# Side-chain changes in a minibinder against a phage DUF4038 protein

The target is a DUF4038 domain-containing protein from an uncultured Caudovirales phage, and the sequence used here may be a single domain of it.

Target sequence: MIIVAGGDSFVWGSELSDHRHGGPDGYSRLTFPALLAADDQYTCAAYPGYSNEEISQGVYRVLSNGSIGIPFIFVCWTWPSRDKHYRSSRIVQSLQEYVKYHRIPYLFTCADNCLLEWLNDDTDWDHWFLFPPAEETWNTQEPRGFYQWAVESNYPCGPDRHPLEQAHAAAAKLMQGKFNEMVTKHLQQN

The site is largely loops, with some helical segments. It offers aromatic rings, prolines and exposed backbone, along with several charged side chains. The binder is a helical minibinder of 64 residues.

Starting binder: SRREARRELRRLARELRRQKRREFRRLMEDPEFAGSPEAQAEVSNANWRALLEFKKDFRRRHLG

In silico complex, binder last:
């Protein structure tokens, strides 16, 4: 199985110690999707500054390559403000329907929970992982995106405000059970 | 009216969120739960899904 990770700078691994250069293939192997991949093959379709449209297009590009093995699609969606109005909901739904139609295993999350209120009633929440609230003091006991959770949990960030290796390791640990569930669900259906 | 039903949905959703928040607080009094971010994530995700299912069911019954 090959893990195909979509996202922006958080999935690409900006400011992590192991990225080799600033180009698209300079991505880190210390990010939470890379850690979930473990000994499996890992392909990063993420890039810093990507909108949700660009995130999905990166994933579609990798999927159009007929020489990859059986993919598992992991996406950390970003702020809807990076794309034009009303497009993030359609973009997320379109990738969801594509992977479901092709019976591709997948797991979605987001950087910030502001995205969640944009998503429609057809959202397959069984294929989402959302981070726990750090405390009830911020505003509600609603789940968090990766970035919100990392900051609220006081994980170190770099000078450009990207959560560092400790946050990524903790996120992978939190998501491991849900990731394993999605792999098991796929094997039982196929 | 549909407007009154939407207002009632918002009120009921807020009440359900408050109930889940109180339950989460009580769970945090258990040292085992408080020491397990994995268990906390599981409960938080379950509560979110329950809220979304409540809203979906309410809309289906009352807003057509």
């Amino acid at each position: 199985m090959i893990i195909v990770a979509g996202g922006d700078s958080f999935v690409w691994g900006s400011e992590l110690s192991d990225h080799r250069h600033g180009g698209p293939d300079g991505y880190s192997r210390l990010t939470f999707p890379a850690l979930l991949a473990a000994d499996d093959q890992y392909t990063c379709a993420a890039y810093p500054g990507y909108s949700n449209e660009e995130i999905s297009q990166g994933v579609y590009r990798v999927l159009s390559n007929g020489s990859i093995g059986i993919p598992f699609i992991f996406v950390c969606w970003t702020w809807p403000s990076r794309d034009k109005h009303y497009r993030s909901s359609r973009i997320v739904q379109s990738l969801q329907e594509y992977v479901k139609y092709h019976r591709i295993p997948y797991l979605f999350t987001c950087a910030d929970n502001c995205l969640l209120e944009w998503l429609n009633d057809d959202t397959d929440w069984d294929h989402w992982f959302l981070f726990p609230p750090a405390e009830e003091t911020w505003n509600t006991q609603e789940p968090r995106g990766f970035y919100q959770w990392a900051v609220e949990s006081n994980y170190p960030c770099g000078p450009d405000r990207h959560p560092l290796e400790q946050a990524h390791a903790a996120a992978a640990k939190l998501m491991q059970g849900k990731f394993n569930e999605m792999v098991t669900k796929h094997l039982q259906q196929n | 009216s549909r407007r009154e039903a939407r207002r009632e949905l918002r009120r009921l959703a807020r009440e359900l969120r408050r109930q889940k928040r109180r339950e989460f607080r009580r769970l945090m009094e258990d040292p085992e739960f408080a020491g397990s971010p994995e268990a906390q994530a599981e409960v938080s995700n379950a509560n979110w899904r329950a809220l979304l299912e409540f809203k979906k069911d309410f809309r289906r019954r009352h807003l057509g």

Most starting contacts come from the binder's helix 3, where Trp48 lies against target Leu116, Trp125, Leu130 and Pro143. Helix 1 reaches target Glu136, Gln141 and Glu142. All structures and binding outcomes here are computed, and none is measured. Each round changes the baseline, meaning the best design so far, and is compared with it.

## Round 1: R17F

Once R17F is introduced, the design becomes a weaker binder in the prediction. Binder Arg17, on helix 1, forms a salt bridge with target Glu142, which phenylalanine cannot do. Losing that charge pair is a plausible cause, although the variant cannot be placed reliably on the target. The starting design remains the baseline.

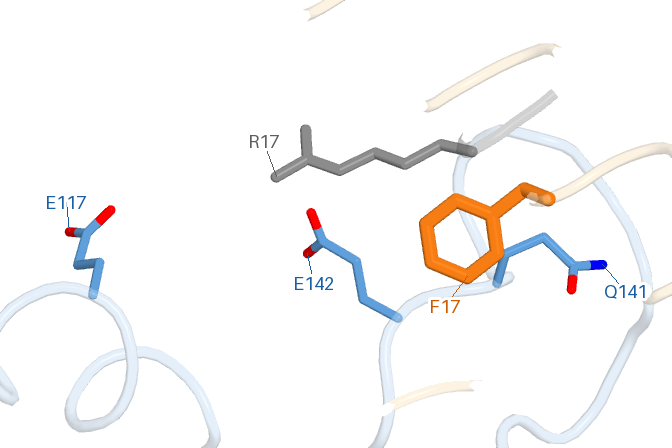
R17F near target Glu117, Gln141 and Glu142, with the old side chain in gray, the new one in orange and target residues in blue. Here and below, any dashes link polar atoms that lie close in one sampled model; the discussion ignores those that don't recur across predictions.

## Round 2: S44I

The S44I mutant shows enhanced target binding in the model. Binder Ser44, on helix 3, only grazes the surface around the target's prolines, whereas Ile44 packs against Pro132, Pro133 and Pro143. A larger, nonpolar side chain probably covers these rings better than a small hydroxyl group does.

Helix 1 also gains contacts: binder Arg21 hydrogen-bonds to the backbone of target Asn139, and binder Phe24 and Arg25 meet target Trp138. S44I is carried forward.

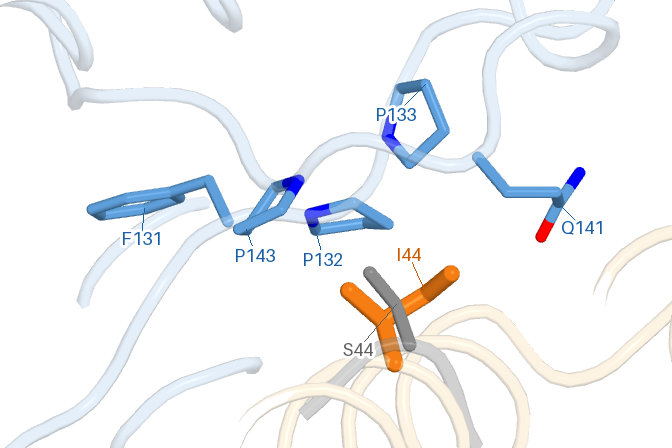
S44I beside target Phe131, Pro132, Pro133, Gln141 and Pro143.

## Round 3: R59Y

Introducing R59Y greatly decreases the binder's predicted affinity. Binder Arg59, late in helix 3, forms a salt bridge with target Asp121, while the tyrosine variant yields no dependable bound structure. A neutral, rigid ring is presumably a poor substitute for a flexible cation facing a carboxylate. Arg59 stays.

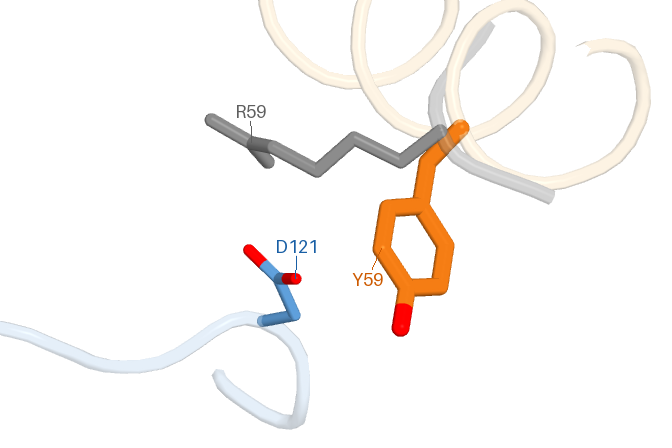
R59Y shown with target Asp121.

## Round 4: P37K/A41Y

With P37K/A41Y in place, the design is predicted to bind more weakly. On helix 3, binder Pro37 only brushes target Leu174, while Lys37 forms a salt bridge with target Glu135. Binder Ala41 rests on target Phe129 and Pro132; Tyr41 instead meets Phe131 and Pro132 and hydrogen-bonds to the Leu130 backbone.

The binder shifts, gaining contacts such as its Gln40 with target Trp138 but losing others, including its Arg25 with that same ring. The new polar bonds may not repay the displacement, though the two changes cannot be judged separately. Neither is kept.

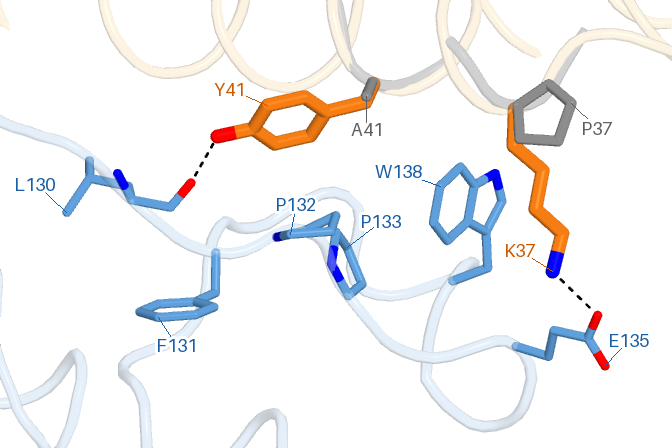
P37K/A41Y with the old binder laid onto the new pose, near target Leu130, Phe131, Pro132, Glu135 and Trp138.

## Round 5: N45F

Modelled target binding is enhanced in the N45F mutant. Binder Asn45, on helix 3, touches target Leu130 and hydrogen-bonds to its backbone. Phe45 gives up that bond but spreads across target Trp125, Trp128 and Leu130, and this broad aromatic packing likely compensates.

Elsewhere, binder Met28 reaches target Trp138 and binder Ile44 reaches target Glu142, while binder Glu38 and Ala41 leave target Lys173 and Phe129, respectively. The baseline becomes S44I/N45F.

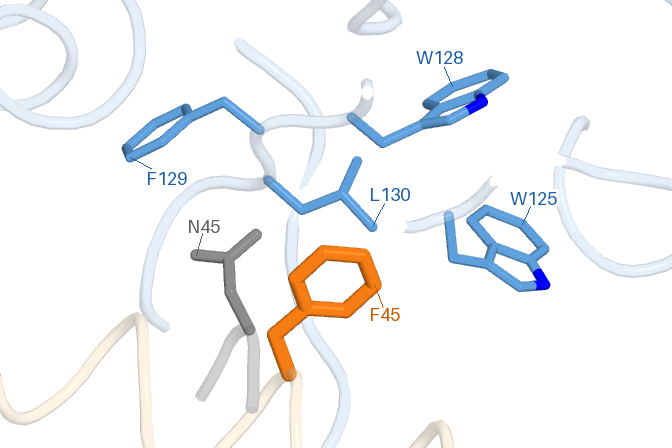
N45F among target Trp125, Trp128, Phe129 and Leu130.

## Round 6: A41F

Introducing A41F sharply lowers the computed affinity. In this baseline, binder Ala41 touches target Pro132. Phe41 extends over target Phe131, Pro132, Pro133 and Pro143, but the binder moves, and its Ile44 loses Pro143 while its Met28 loses target Trp138. Contacts gained elsewhere do not rescue it. As with tyrosine, the ring seems too bulky to let helix 3 keep its seat. Ala41 is retained.

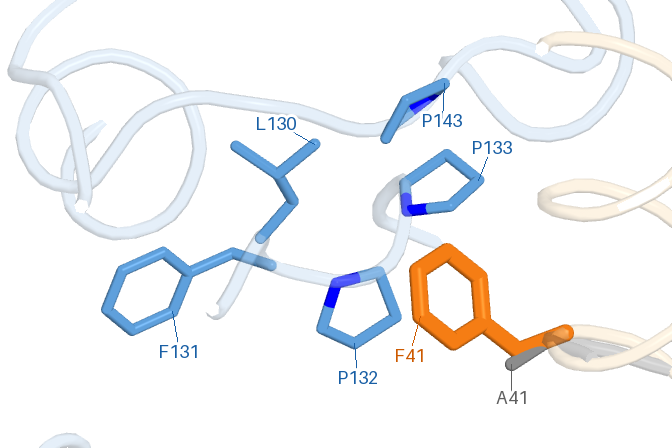
A41F with the old binder overlaid on the new pose, beside target Leu130, Phe131, Pro132, Pro133 and Pro143.

## Round 7: R25Q/E38M

Once R25Q/E38M is introduced, weaker binding is expected. Binder Arg25, on helix 1, makes only marginal contact with target Asn139, and Gln25 has no lasting partner. On helix 3, binder Glu38 and Met38 both just skim target Leu174. These contacts do not explain the decline, and the pair is dropped.

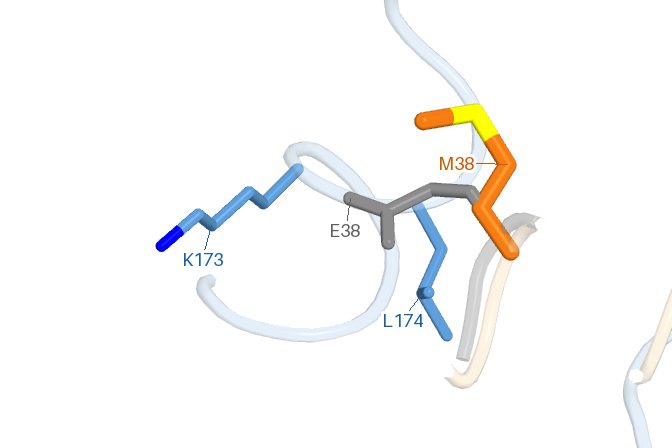
E38M next to target Lys173 and Leu174.

## Round 8: F45N/L52Q

The F45N/L52Q mutant has enhanced predicted binding. Restoring binder Asn45 trades the ring's packing on target Trp125 and Trp128 for the hydrogen bond to the Leu130 backbone. Further along helix 3, Gln52 lies against target Trp125, as Leu52 does. Binder Ala41, Ile44 and Trp48 regain target Phe129, Pro132 and Leu130, respectively, while Ile44 leaves target Gln141 and Glu142.

Both changes are kept, making the baseline S44I/L52Q. It differs from the round 2 design only by L52Q, which indirectly suggests that glutamine helps when Asn45 is present. The shared Trp125 contact does not show why.

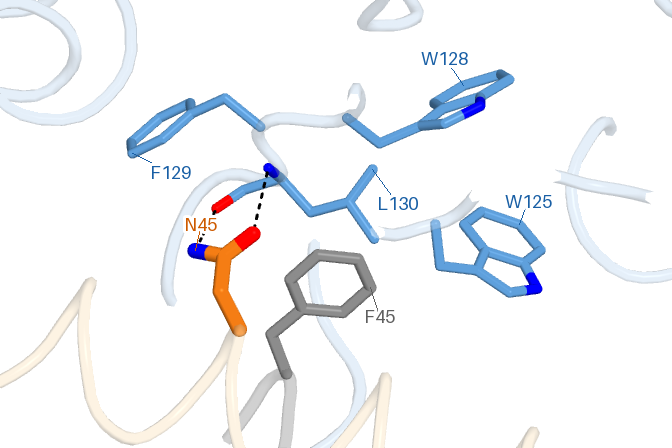
F45N with target Trp125, Trp128, Phe129 and Leu130.

## Round 9: A41F/R59K

Introducing A41F/R59K causes a large fall in modelled affinity. In the baseline, binder Ala41 fits against target Phe129 and Pro132, and binder Arg59 pairs with target Asp121. The variant's placement is too uncertain for its contacts to be read. Phe41 is the likelier culprit, given its effect alone in round 6. The baseline stands.

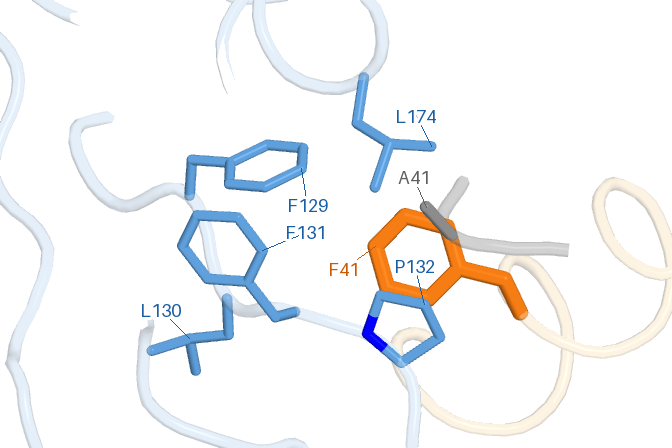
A41F near target Phe129, Leu130, Phe131, Pro132 and Leu174.

## Round 10: K20F/R59K

With K20F/R59K, the design is predicted to be neither a tighter nor a weaker binder. Binder Lys20, on helix 1, scarcely reaches target Gln141, and Phe20 finds no stable contact. Binder Lys59 keeps both the packing and the salt bridge that arginine makes with target Asp121. Either positive side chain therefore seems to serve, which further implicates Phe41 in round 9. The pair is not adopted.

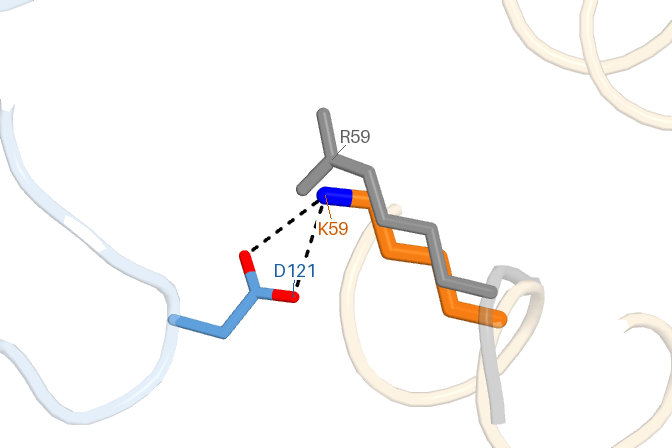
R59K alongside target Asp121.

## Round 11: Q52Y/R59Q

Computed binding is greatly diminished in the Q52Y/R59Q mutant. Binder Tyr52 keeps glutamine's contact with target Trp125, and it also touches target Asp121 and hydrogen-bonds to its backbone. Binder Gln59, however, loses arginine's salt bridge and hardly reaches Asp121. A cost for losing the charge would agree with round 3, but the tyrosine may contribute too. Both changes are discarded.

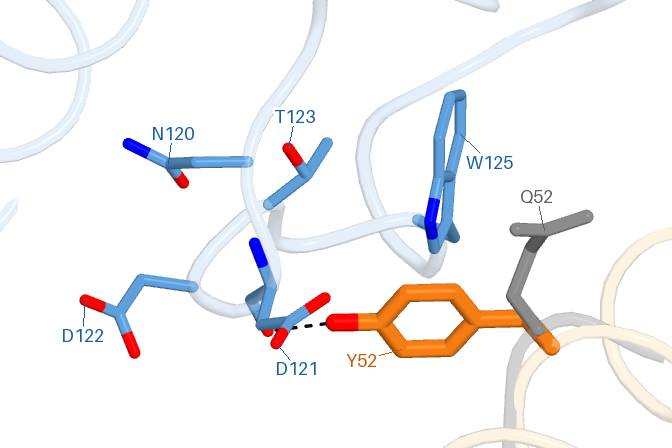
Q52Y beside target Asn120, Asp121, Asp122, Thr123 and Trp125.

## Round 12: I44V

Introducing I44V leaves the predicted affinity essentially unchanged. Binder Val44 covers target Pro132, Pro133 and Pro143, just as Ile44 does. Valine is one carbon smaller but still branched and nonpolar, which appears sufficient for this patch. The baseline keeps Ile44.

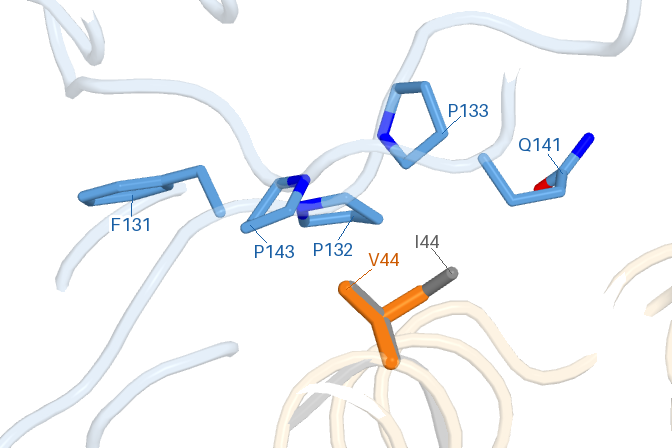
I44V with target Phe131, Pro132, Pro133, Gln141 and Pro143.

## Round 13: N45L

Once N45L is introduced, the design becomes a much weaker binder in the model. Binder Leu45 still touches target Leu130 but cannot make asparagine's hydrogen bond to its backbone, and binder Gln52 loses target Trp125. Leucine apparently gives up the polar interaction without reaching the tryptophans that phenylalanine covers in round 5. Asn45 stays.

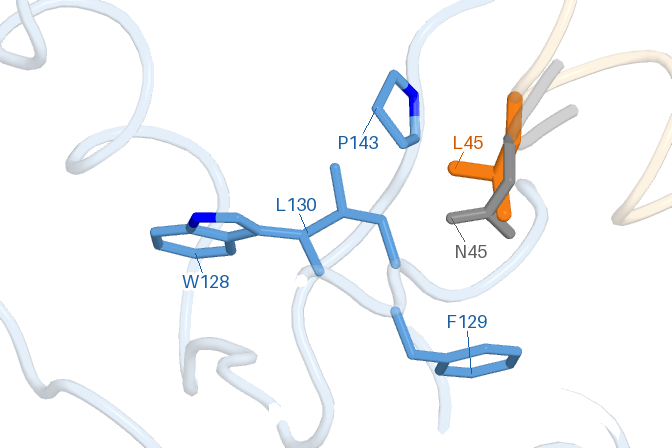
N45L near target Trp128, Phe129, Leu130 and Pro143.

## Round 14: K56R

Predicted target binding is preserved in the K56R mutant. Binder Lys56, on helix 3, lies against target Asp121 and hydrogen-bonds to its backbone. Arg56 keeps the packing without the bond, so that bond may be dispensable when a long, positive side chain remains near the aspartate. Lys56 remains in the baseline.

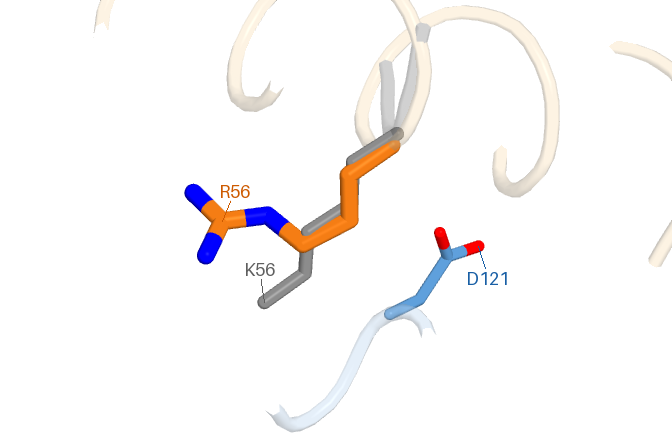
K56R next to target Asp121.

## Round 15: E32D/I44F

Introducing E32D/I44F leaves the computed affinity about where it is. Binder position 32, on helix 2, has no consistent target contact with either acid. Binder Phe44 retains isoleucine's proline contacts and adds target Trp138 and Gln141, while binder Trp48 loses target Leu116. Position 44 seems to have room for a ring, though the wider coverage brings this pair no net gain. Neither change is carried forward.

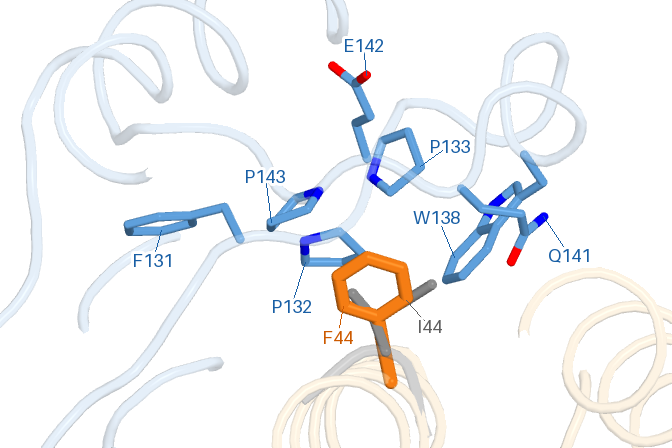
I44F among target Pro132, Pro133, Trp138, Gln141 and Pro143.

## Round 16: N45T

With N45T in place, the design is expected to bind far more weakly. Binder Thr45 still hydrogen-bonds to the backbone of target Leu130 but lacks asparagine's packing against that residue. The bond alone thus appears insufficient, perhaps because the shorter, branched side chain fills the space poorly. The change is rejected.

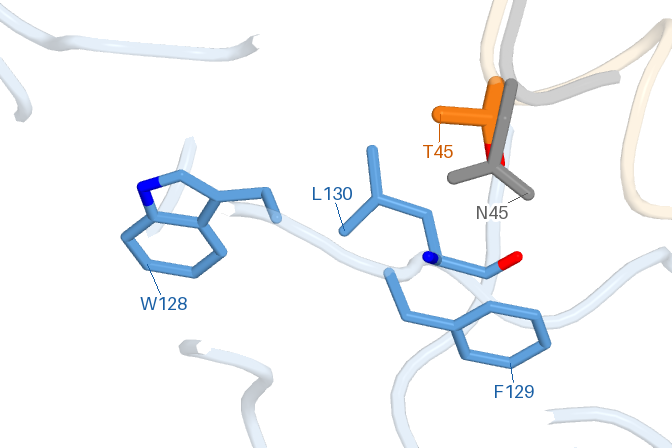
N45T beside target Trp128, Phe129 and Leu130.

## Round 17: N45R

The N45R mutant shows severely diminished binding in the prediction. Binder Arg45 lies along target Phe129 and Leu130 without asparagine's backbone hydrogen bond. Binder Ala41 loses target Phe129, and binder Ile44 exchanges target Pro132 for Gln141. The long, charged side chain may unsettle its neighbours while failing to replace the lost bond. Asn45 is retained.

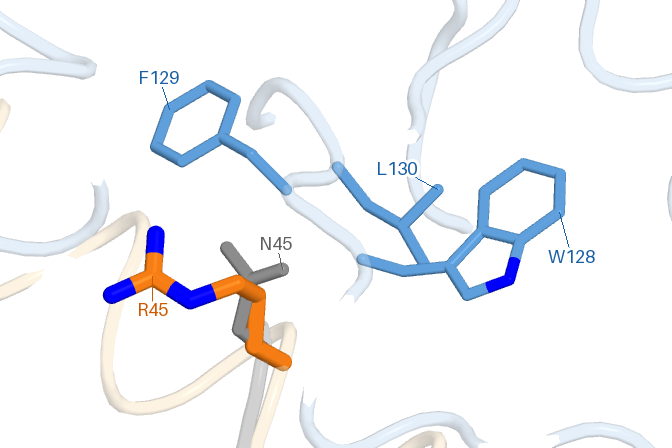
N45R shown with target Trp128, Phe129 and Leu130.

## The resulting design: S44I/L52Q

The best design overall is the baseline from round 8. It differs from the start by S44I/L52Q and is predicted to bind far better, with a confidently modelled interface.

Final binder: SRREARRELRRLARELRRQKRREFRRLMEDPEFAGSPEAQAEVINANWRALQEFKKDFRRRHLG

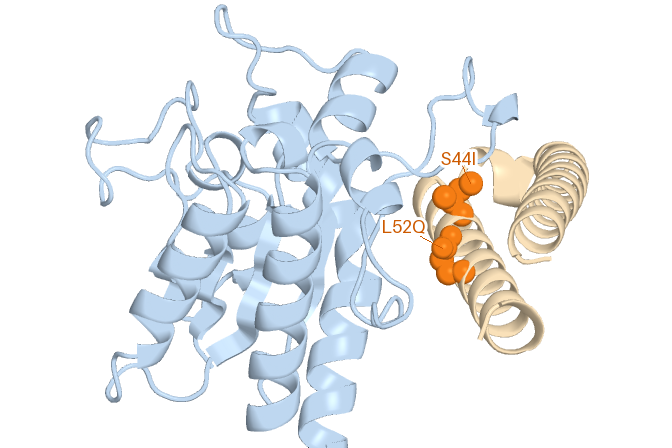
The whole final complex, with the target in pale blue, the binder in pale orange and the side chains that differ from the start as orange spheres.

## What this target wants from a binder

The predictions favor a helix that covers the target's prolines and aromatic rings and presents a positive charge to target Asp121. Binder position 44 should be nonpolar to suit target Pro132, Pro133 and Pro143, with isoleucine, valine and apparently phenylalanine faring alike. Binder position 41 does best as alanine, since every variant with a ring there falls behind, even when it adds contacts.

At binder position 45, the predictions favor asparagine, which both packs on target Leu130 and bonds to its backbone, together with Gln52 against target Trp125. Phenylalanine, which reaches the target's tryptophans, improves on asparagine when the binder has Leu52 and is untested with Gln52. Leucine, threonine and arginine at 45 are all predicted to be very costly.

Binder position 59 favors arginine or lysine over the neutral residues tried, and position 56 accepts either cation. On helix 1, Arg17 is preferred to phenylalanine, and replacing Arg25 together with helix 3's Glu38 is unfavorable despite their light contacts. Binder Trp48 sits at the centre of the modelled interface, supported by Arg49 on target Trp125 and by Arg21 and Phe24 around target Gln141, but alternatives at these positions remain untested.